The target is 16S rRNA (guanine(966)-N(2))-methyltransferase RsmD from Comamonadaceae.

Target sequence: MGRTTLPLHSLLAQHTPQAQPNARAKHNRAPQTAASHSLQPAGAVRIIGGQWKRRKLPIAAISSTACLRPTPDRVRETLFNWLGQNLTGWHCMDVCAGTGALGFEAASRGAASVLLFEKHPTLAAQLHANKTLLQASAIHIQTGDGLAAMQQLAQRQPHSINAIFLDPPFNANWYNQALQAAELLLHPQGFCYLEAPHEWAQDELAAAGWQRLRHLKAGAVHAHLLQPLPEPAP

Starting nanobody (VHH), numbered sequentially along the chain: QVQLVESGGGLVRTGGSLRLSCAASGSISSNYIFKWYRQAPGLQREWIATITGADIKSYASSVEGRFTGSRENEETVYLYLNNLEPEDTAVYYCEVFKFFSLESYWGQGTQVTVSS

Backbone model:
Amino acid sequence: MGRTTLPLHSLLAQHTPQAQPNARAKHNRAPQTAASHSLQPAGAVRIIGGQWKRRKLPIAAISSTACLRPTPDRVRETLFNWLGQNLTGWHCMDVCAGTGALGFEAASRGAASVLLFEKHPTLAAQLHANKTLLQASAIHIQTGDGLAAMQQLAQRQPHSINAIFLDPPFNANWYNQALQAAELLLHPQGFCYLEAPHEWAQDELAAAGWQRLRHLKAGAVHAHLLQPLPEPAP
Amino acid sequence: QVQLVESGGGLVRTGGSLRLSCAASGSISSNYIFKWYRQAPGLQREWIATITGADIKSYASSVEGRFTGSRENEETVYLYLNNLEPEDTAVYYCEVFKFFSLESYWGQGTQVTVSS
């Protein structure tokens, strides 16, 4: 009777023509040896724990100087200490995956599935390459707008997700929309990680339906671990 | 294609217990998420339980402490309904959600009727 299918392509059916990155930053040092075979990656993210501990994953060289900044190792290590070392059986969502640092870490620690959204095609291609490199069967990558996909999924699949990682570009309206969708999509004992340039105070988060469990300031980054507030009994 | 069949419903007195089962056939995986819903007459379908891999279970507040889900294997989940009240009268539905493809499959439902 009720076969409900959310076709993946209808959630992510938009090609966003990202303007080509402009100039490469002059941060690259000249190769110190001509015989290096040009095997140096544009950068790498290191997996901290789990089955791929210490593996380095190449990250794409996009020339936008501030668009792509991986979560610092310290913050990522702290987040996964908060969540626990073993995420076996978890279903996770990395809504603005970027380098995939959070999503690949969750899969390394045993998550049963991690869905990564990334709208930049070059970054998405690198995520696919890294999935192949690790044979990461738990990772699934969707090119597209992760907020839009999360909002549509939340309407049809409430209480389905153990952890959601939110590391978005700056936009106060984005944060409120994302927190609304995440609250519905998480099961009641699930977790939301929110990375933001400013601290979100408990009063603000409570108004959006969230309890702040942990907070860390690291440089310009504020990391928050959130859990849904209980719904009032009817 | 995944096919789901719920069973185990019936008539029970207040305070009684039932075990519902949901049997899946077709291409199924331990990574698929099983969910239980119910629909009382004239009301919207209500989520009541989610059962994921590796013993991760969650429940709606209306049933927490009384209902327990379990996953016997990749293809079969149970819902144990304890301390039933007349307000628990509904058709109970099972859903399988394929997280990677964002697809859902539903059973036809099993009726639970709780008499006073």

All structures and binding outcomes here are computed predictions, not measurements.

## Round 1: I33Y, T52Q, E103T

The nanobody mutations I33Y in CDR1, T52Q in CDR2 and E103T in CDR3 are together predicted to diminish binding relative to the starting design. They enlarge two side chains and remove a negative charge. Neither design has a reliable placement on the target, so contacts cannot explain the result. The starting design is retained.

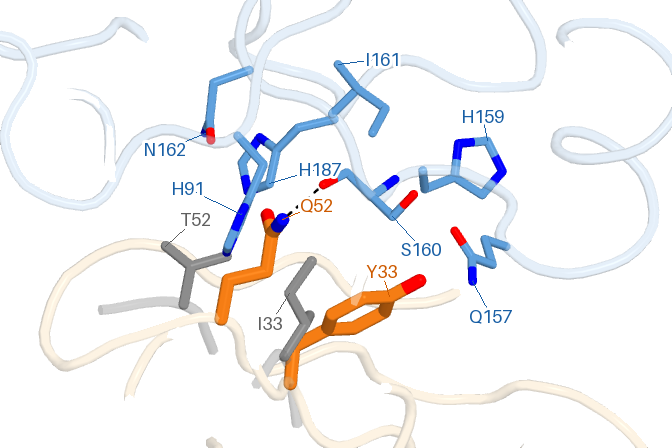
T52Q and I33Y are shown with target His91, Gln157, His159, Ser160, Ile161, Asn162 and His187, with old side chains in gray, new ones in orange and target residues in blue. Throughout, dashed lines are the polar contacts of just the one model drawn; the text counts only contacts that most of the models share.

## Round 2: F97I

F97I, in CDR3, is inferior to the starting design by the score. A flat aromatic ring gives way to a smaller, branched side chain, but with both poses uncertain, no particular contact can be blamed. Phe97 stays.

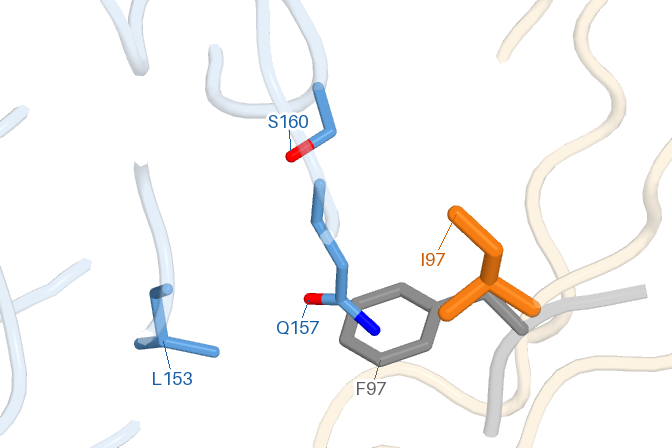
F97I is shown with target Leu153, Gln157 and Ser160.

## Round 3: L102P

L102P, also in CDR3, is predicted to destabilize the complex. Proline shortens the hydrophobic side chain and restricts the backbone, either of which might matter, although there is still no dependable pose to examine. The starting design remains the best so far.

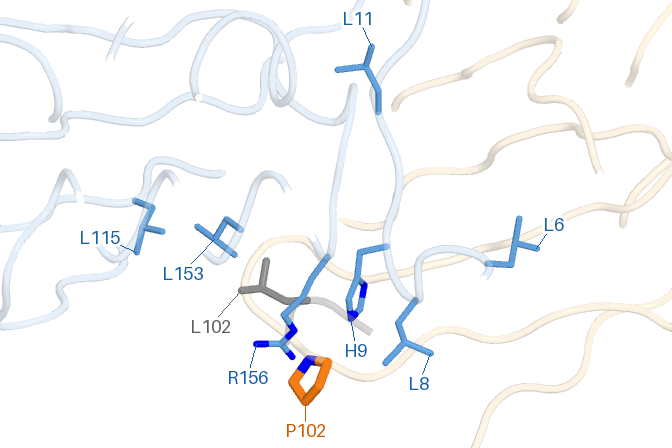
L102P is shown with target Leu6, Leu8, His9, Leu11, Leu115, Leu153 and Arg156.

## Round 4: A54E

A54E, in CDR2, is predicted to boost binding, and the variant becomes the best design so far. The nanobody now settles into a defined position, yet Glu54 itself has no persistent contact with the target. The added carboxylate may act indirectly, perhaps on the shape or solvent exposure of the loop, but the contacts do not reveal how.

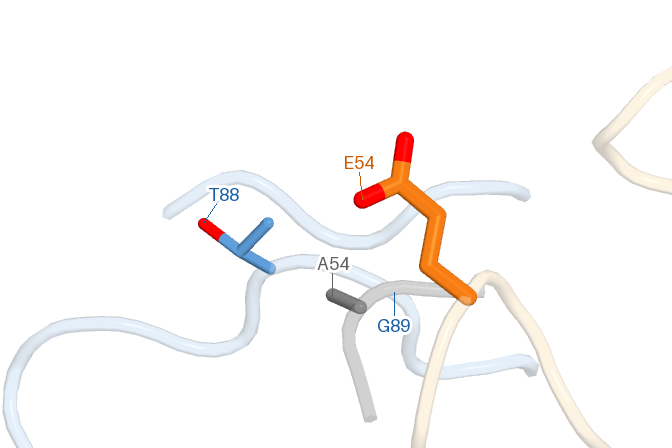
A54E is shown with target Thr88 and Gly89.

## Round 5: T52G, F100L, Y105S

Combining T52G in CDR2 with F100L and Y105S in CDR3 is predicted to destabilize the complex severely. In the best design so far, Thr52 rests against target His91, Phe100 lies against target His140, and Tyr105 both touches and hydrogen-bonds to target Arg3.

Each replacement is smaller, and the variant loses its defined pose. Reduced contact surface is a plausible cause, though the three effects cannot be separated. None of the mutations is kept.

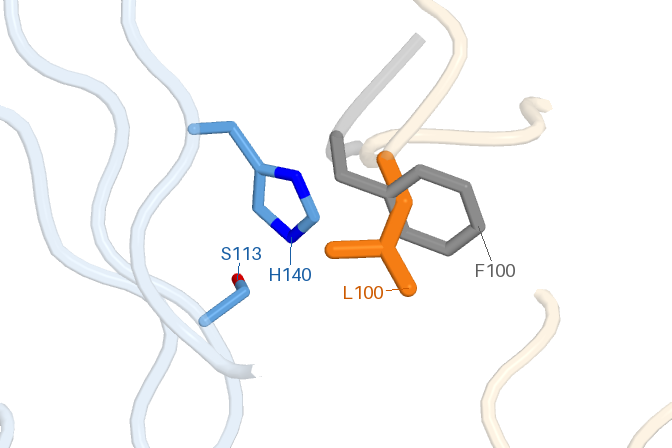
F100L is shown with target Ser113 and His140.

## Round 6: F99I, L102D, Y105N

The CDR3 mutations F99I, L102D and Y105N give a design that is far inferior by the score, and it is discarded. Before the change, Phe99 sits against target His91, Cys92, Met93, Ser113, Leu115 and Ile161. Leu102 meets target Leu115 and Leu153, while Tyr105 engages target Arg3.

The variant cannot be placed reliably. Isoleucine lacks the breadth of a ring, aspartate brings charge to a position facing leucines, and asparagine has less reach than tyrosine. Any of these could contribute.

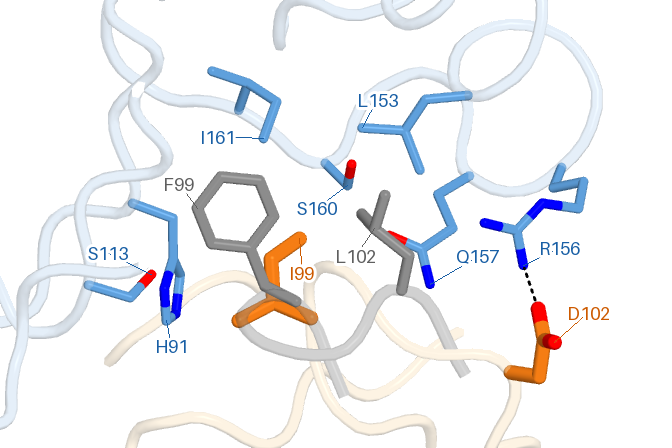
F99I and L102D are shown with target His91, Ser113, Leu153, Arg156, Gln157, Ser160 and Ile161.

## Round 7: T52F

On its own, T52F in CDR2 is predicted to diminish binding sharply. Thr52 touches target His91, whereas the phenylalanine variant has no settled pose. The ring may be too large for the space. Glutamine and glycine also appeared here in inferior designs, which is compatible with a preference for threonine's size and shape, but both came with other mutations. Thr52 is retained.

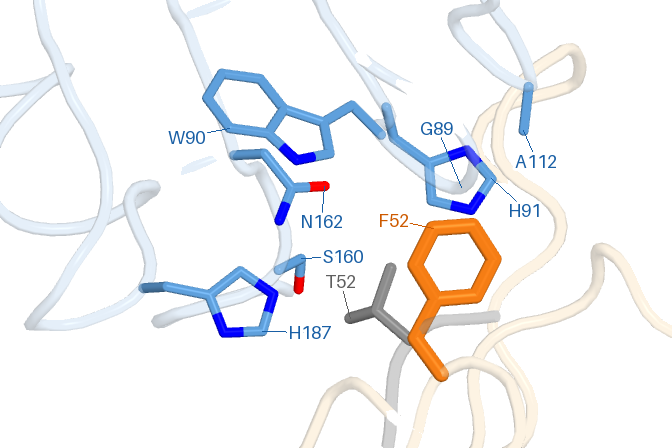
The T52F variant is laid onto the earlier design's pose, with target Gly89, Trp90, His91, Ala112, Ser160, Asn162 and His187.

## Round 8: F99W

With F99W in CDR3, the complex is predicted to be less stable than with the best design so far. Like Phe99, Trp99 contacts target His91, Cys92, Met93, Leu115 and Ile161. It also reaches target Leu153, and its contact with target Ser113 becomes a hydrogen bond.

The pose shifts, however. Nanobody Thr50, Ile56 and Phe100 gain contacts with target Ser160, Trp90 and Leu115, respectively. Meanwhile, Thr50 leaves target His187, the backbone of Asn31 loses its hydrogen bond to target His91, and Lys35 loses its bond to target Ser160. The larger indole appears to fit at the expense of these neighboring interactions, and Phe99 stays.

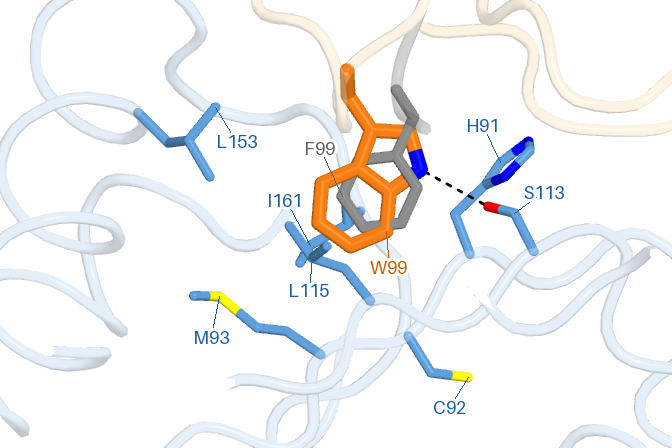
F99W is shown with target His91, Cys92, Met93, Ser113, Leu115, Leu153 and Ile161.

## Round 9: I56R

I56R, in CDR2, is predicted to destabilize the complex strongly and is not carried forward. Ile56 lies against target Gly89, where the absence of a side chain lets a compact nonpolar group approach the loop backbone. Arginine is long, charged and costly to shield from water, which may be why the variant has no reliable pose.

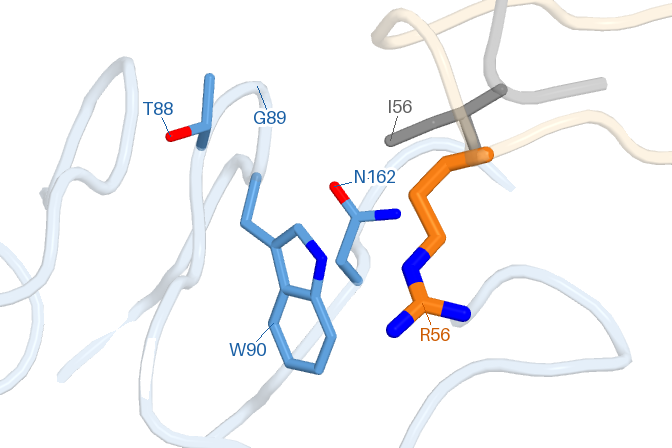
I56R is shown with target Thr88, Gly89, Trp90 and Asn162.

## Round 10: Y32D, F100P, S101T

Y32D in CDR1, with F100P and S101T in CDR3, is predicted to boost binding greatly, and all three enter the best design so far. Nanobody positions 32 and 101 have no lasting target contact before or after. Pro100 takes over the contact of Phe100 with target His140, so that interaction does not require an aromatic ring.

Elsewhere, Thr52 loses touch with target His91, and Phe99 with target Cys92 and Met93. The contacts therefore do not explain the gain. Proline might hold CDR3 in a suitable shape, but no single mutation can be credited.

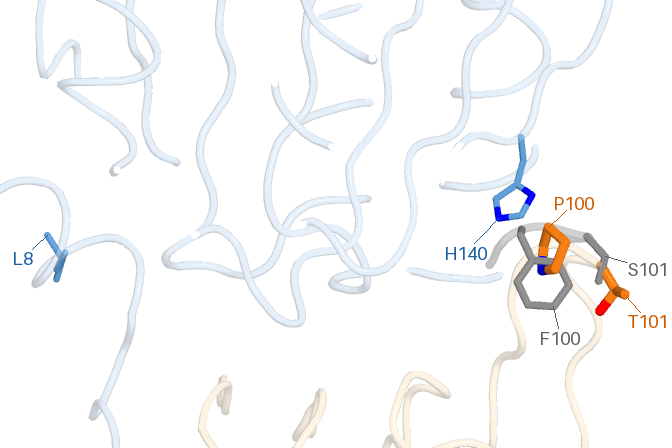
F100P and S101T are shown with target Leu8 and His140.

## Round 11: D55G, Y59F, F97G

D55G and Y59F in CDR2, together with F97G in CDR3, are far inferior by the score to the new best design. Beforehand, Asp55 has no consistent target contact and Tyr59 only grazes target Pro188, but Phe97 rests on target Leu153, Gln157 and Ser160.

The variant has no defined pose and is dropped. Removing the Phe97 ring is the likeliest cause, in keeping with the decline seen for F97I, although the CDR2 mutations may share responsibility.

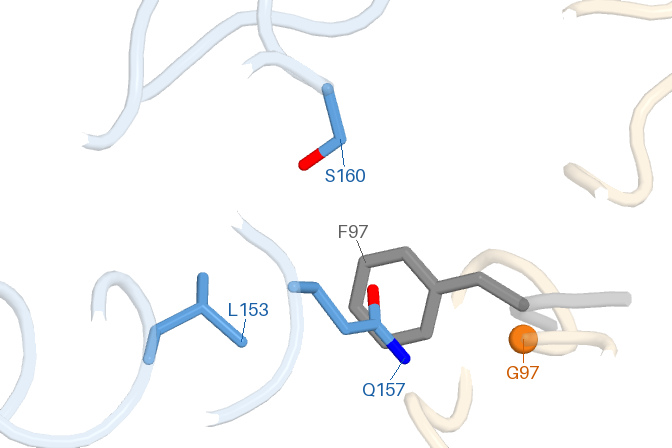
F97G is shown with target Leu153, Gln157 and Ser160.

## Round 12: S58N

The CDR2 mutation S58N is predicted to cause a large drop in binding. Ser58 hydrogen-bonds to target His187 and Gln189 and fits against target His187 and Pro188. With Asn58, the nanobody's placement becomes uncertain. Asparagine can also form hydrogen bonds, but its amide is bulkier and differently oriented, so this target loop seems to suit a short hydroxyl side chain. Ser58 is kept.

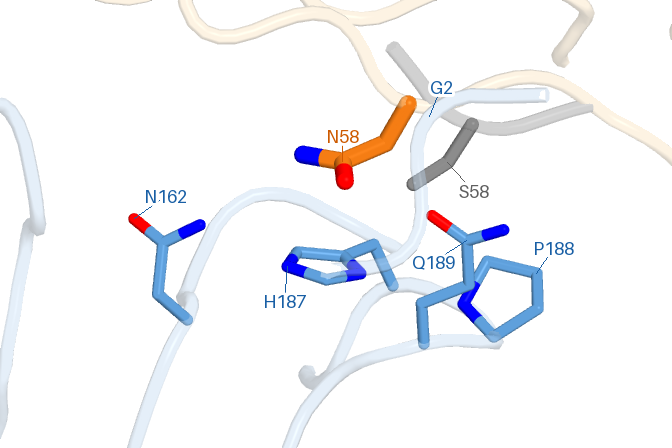
S58N is shown with target Gly2, Asn162, His187, Pro188 and Gln189.

## Round 13: N31W, K35Y, S104Y

N31W and K35Y in CDR1, plus S104Y in CDR3, are predicted to destabilize the complex greatly. All three original residues make hydrogen bonds. Asn31 bonds through its backbone to target His91, Lys35 to target Gln157, Ser160 and the backbone of Pro158, and Ser104 to target Gln157.

The variant cannot be positioned with confidence. Bulky rings may crowd this polar region, and tyrosine cannot reproduce the multiple hydrogen bonds donated by lysine's ammonium group. The individual effects are unresolved, and the best design so far is unchanged.

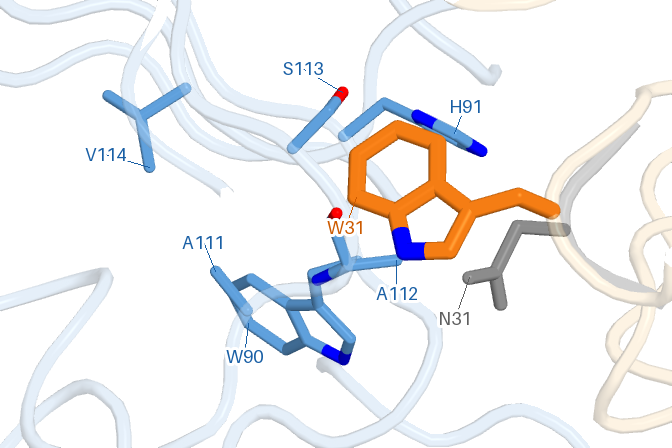
N31W is shown in the variant laid onto the earlier design's pose, with target Trp90, His91, Ala111, Ala112, Ser113 and Val114.

## Round 14: I33Q

I33Q, in CDR1, is far inferior by the score. Gln33 preserves the contacts of Ile33 with target His91 and Ser160 and adds a hydrogen bond to the Ser160 backbone. However, nanobody Lys35 loses its bond to target Ser160, and Phe99 loses contact with target Ser113 and Leu115.

The new hydrogen bond apparently does not repay this disturbance. A compact nonpolar side chain may fit better here, which would also agree with the result for the variant containing I33Y. Ile33 stays.

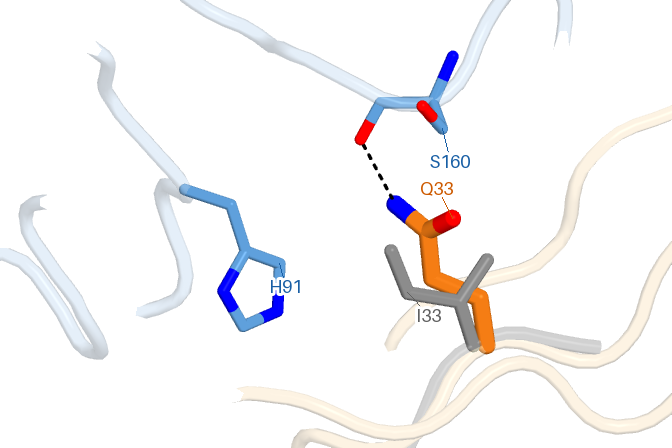
I33Q is shown with target His91 and Ser160, with the old binder laid onto the new pose.

## Round 15: G53S

G53S, in CDR2, is predicted to stabilize the complex greatly and is carried forward. Neither glycine nor serine contacts the target consistently, so direct interactions do not account for the gain. Serine allows fewer backbone conformations and may steady the loop between Thr52 and Glu54.

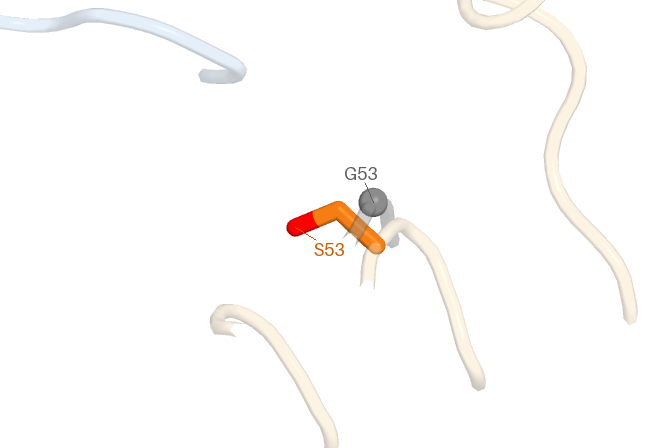
G53S is shown with no target residue close enough to be drawn.

## The resulting design

The best design overall carries Y32D, G53S, A54E, F100P and S101T. It is far superior to the starting design by the score, and its interface is predicted with confidence.

Final sequence: QVQLVESGGGLVRTGGSLRLSCAASGSISSNDIFKWYRQAPGLQREWIATITSEDIKSYASSVEGRFTGSRENEETVYLYLNNLEPEDTAVYYCEVFKFPTLESYWGQGTQVTVSS

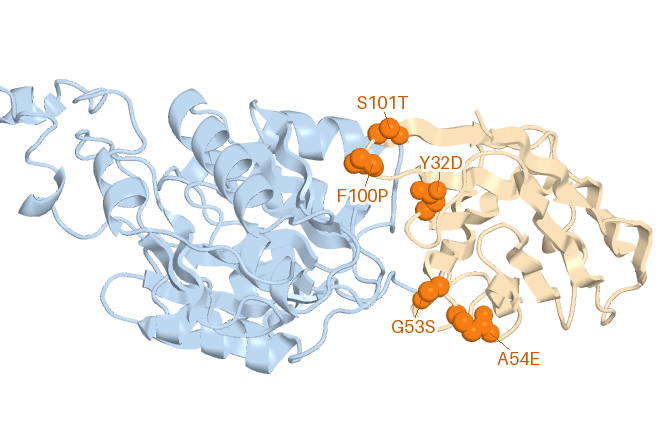
The whole final complex is shown with the target in pale blue, the binder in pale orange and the side chains that differ from the start as orange spheres.

## What the predictions favor

On the target's strands and adjacent helix, the predictions favor nonpolar side chains of closely matched size. Nanobody Phe97 covers target Leu153, Gln157 and Ser160, and Phe99 meets target His91 and Leu115. Leu102 also touches target Leu115, and Pro100 lies against target His140. From CDR1, Ile33 fits against target His91 and Ser160, while the Asn31 backbone hydrogen-bonds to His91.

The target's loops are met largely by precisely placed polar groups. Nanobody Lys35 bonds to target Gln157, Ser160 and the Pro158 backbone, Glu95 to Gln157, and Thr50 to the His159 backbone. The small Ser58 bonds to target His187, and Ile56 supplies a nonpolar contact at target Gly89. The framework contributes too, with Trp47 against target His159 and Pro188 and Ser61 bonded to target Glu231, although neither position is varied.

Single mutations argue against a bulky ring at nanobody position 52, arginine at 56, asparagine at 58, isoleucine at 97 and proline at 102. Glutamine at 33 and tryptophan at 99 are also disfavored: each adds a hydrogen bond while others are lost nearby. The predictions favor preserving the existing contact residues at these positions and tuning the loops around them, as with Ser53 and Glu54, which each improve predicted binding without a persistent target contact.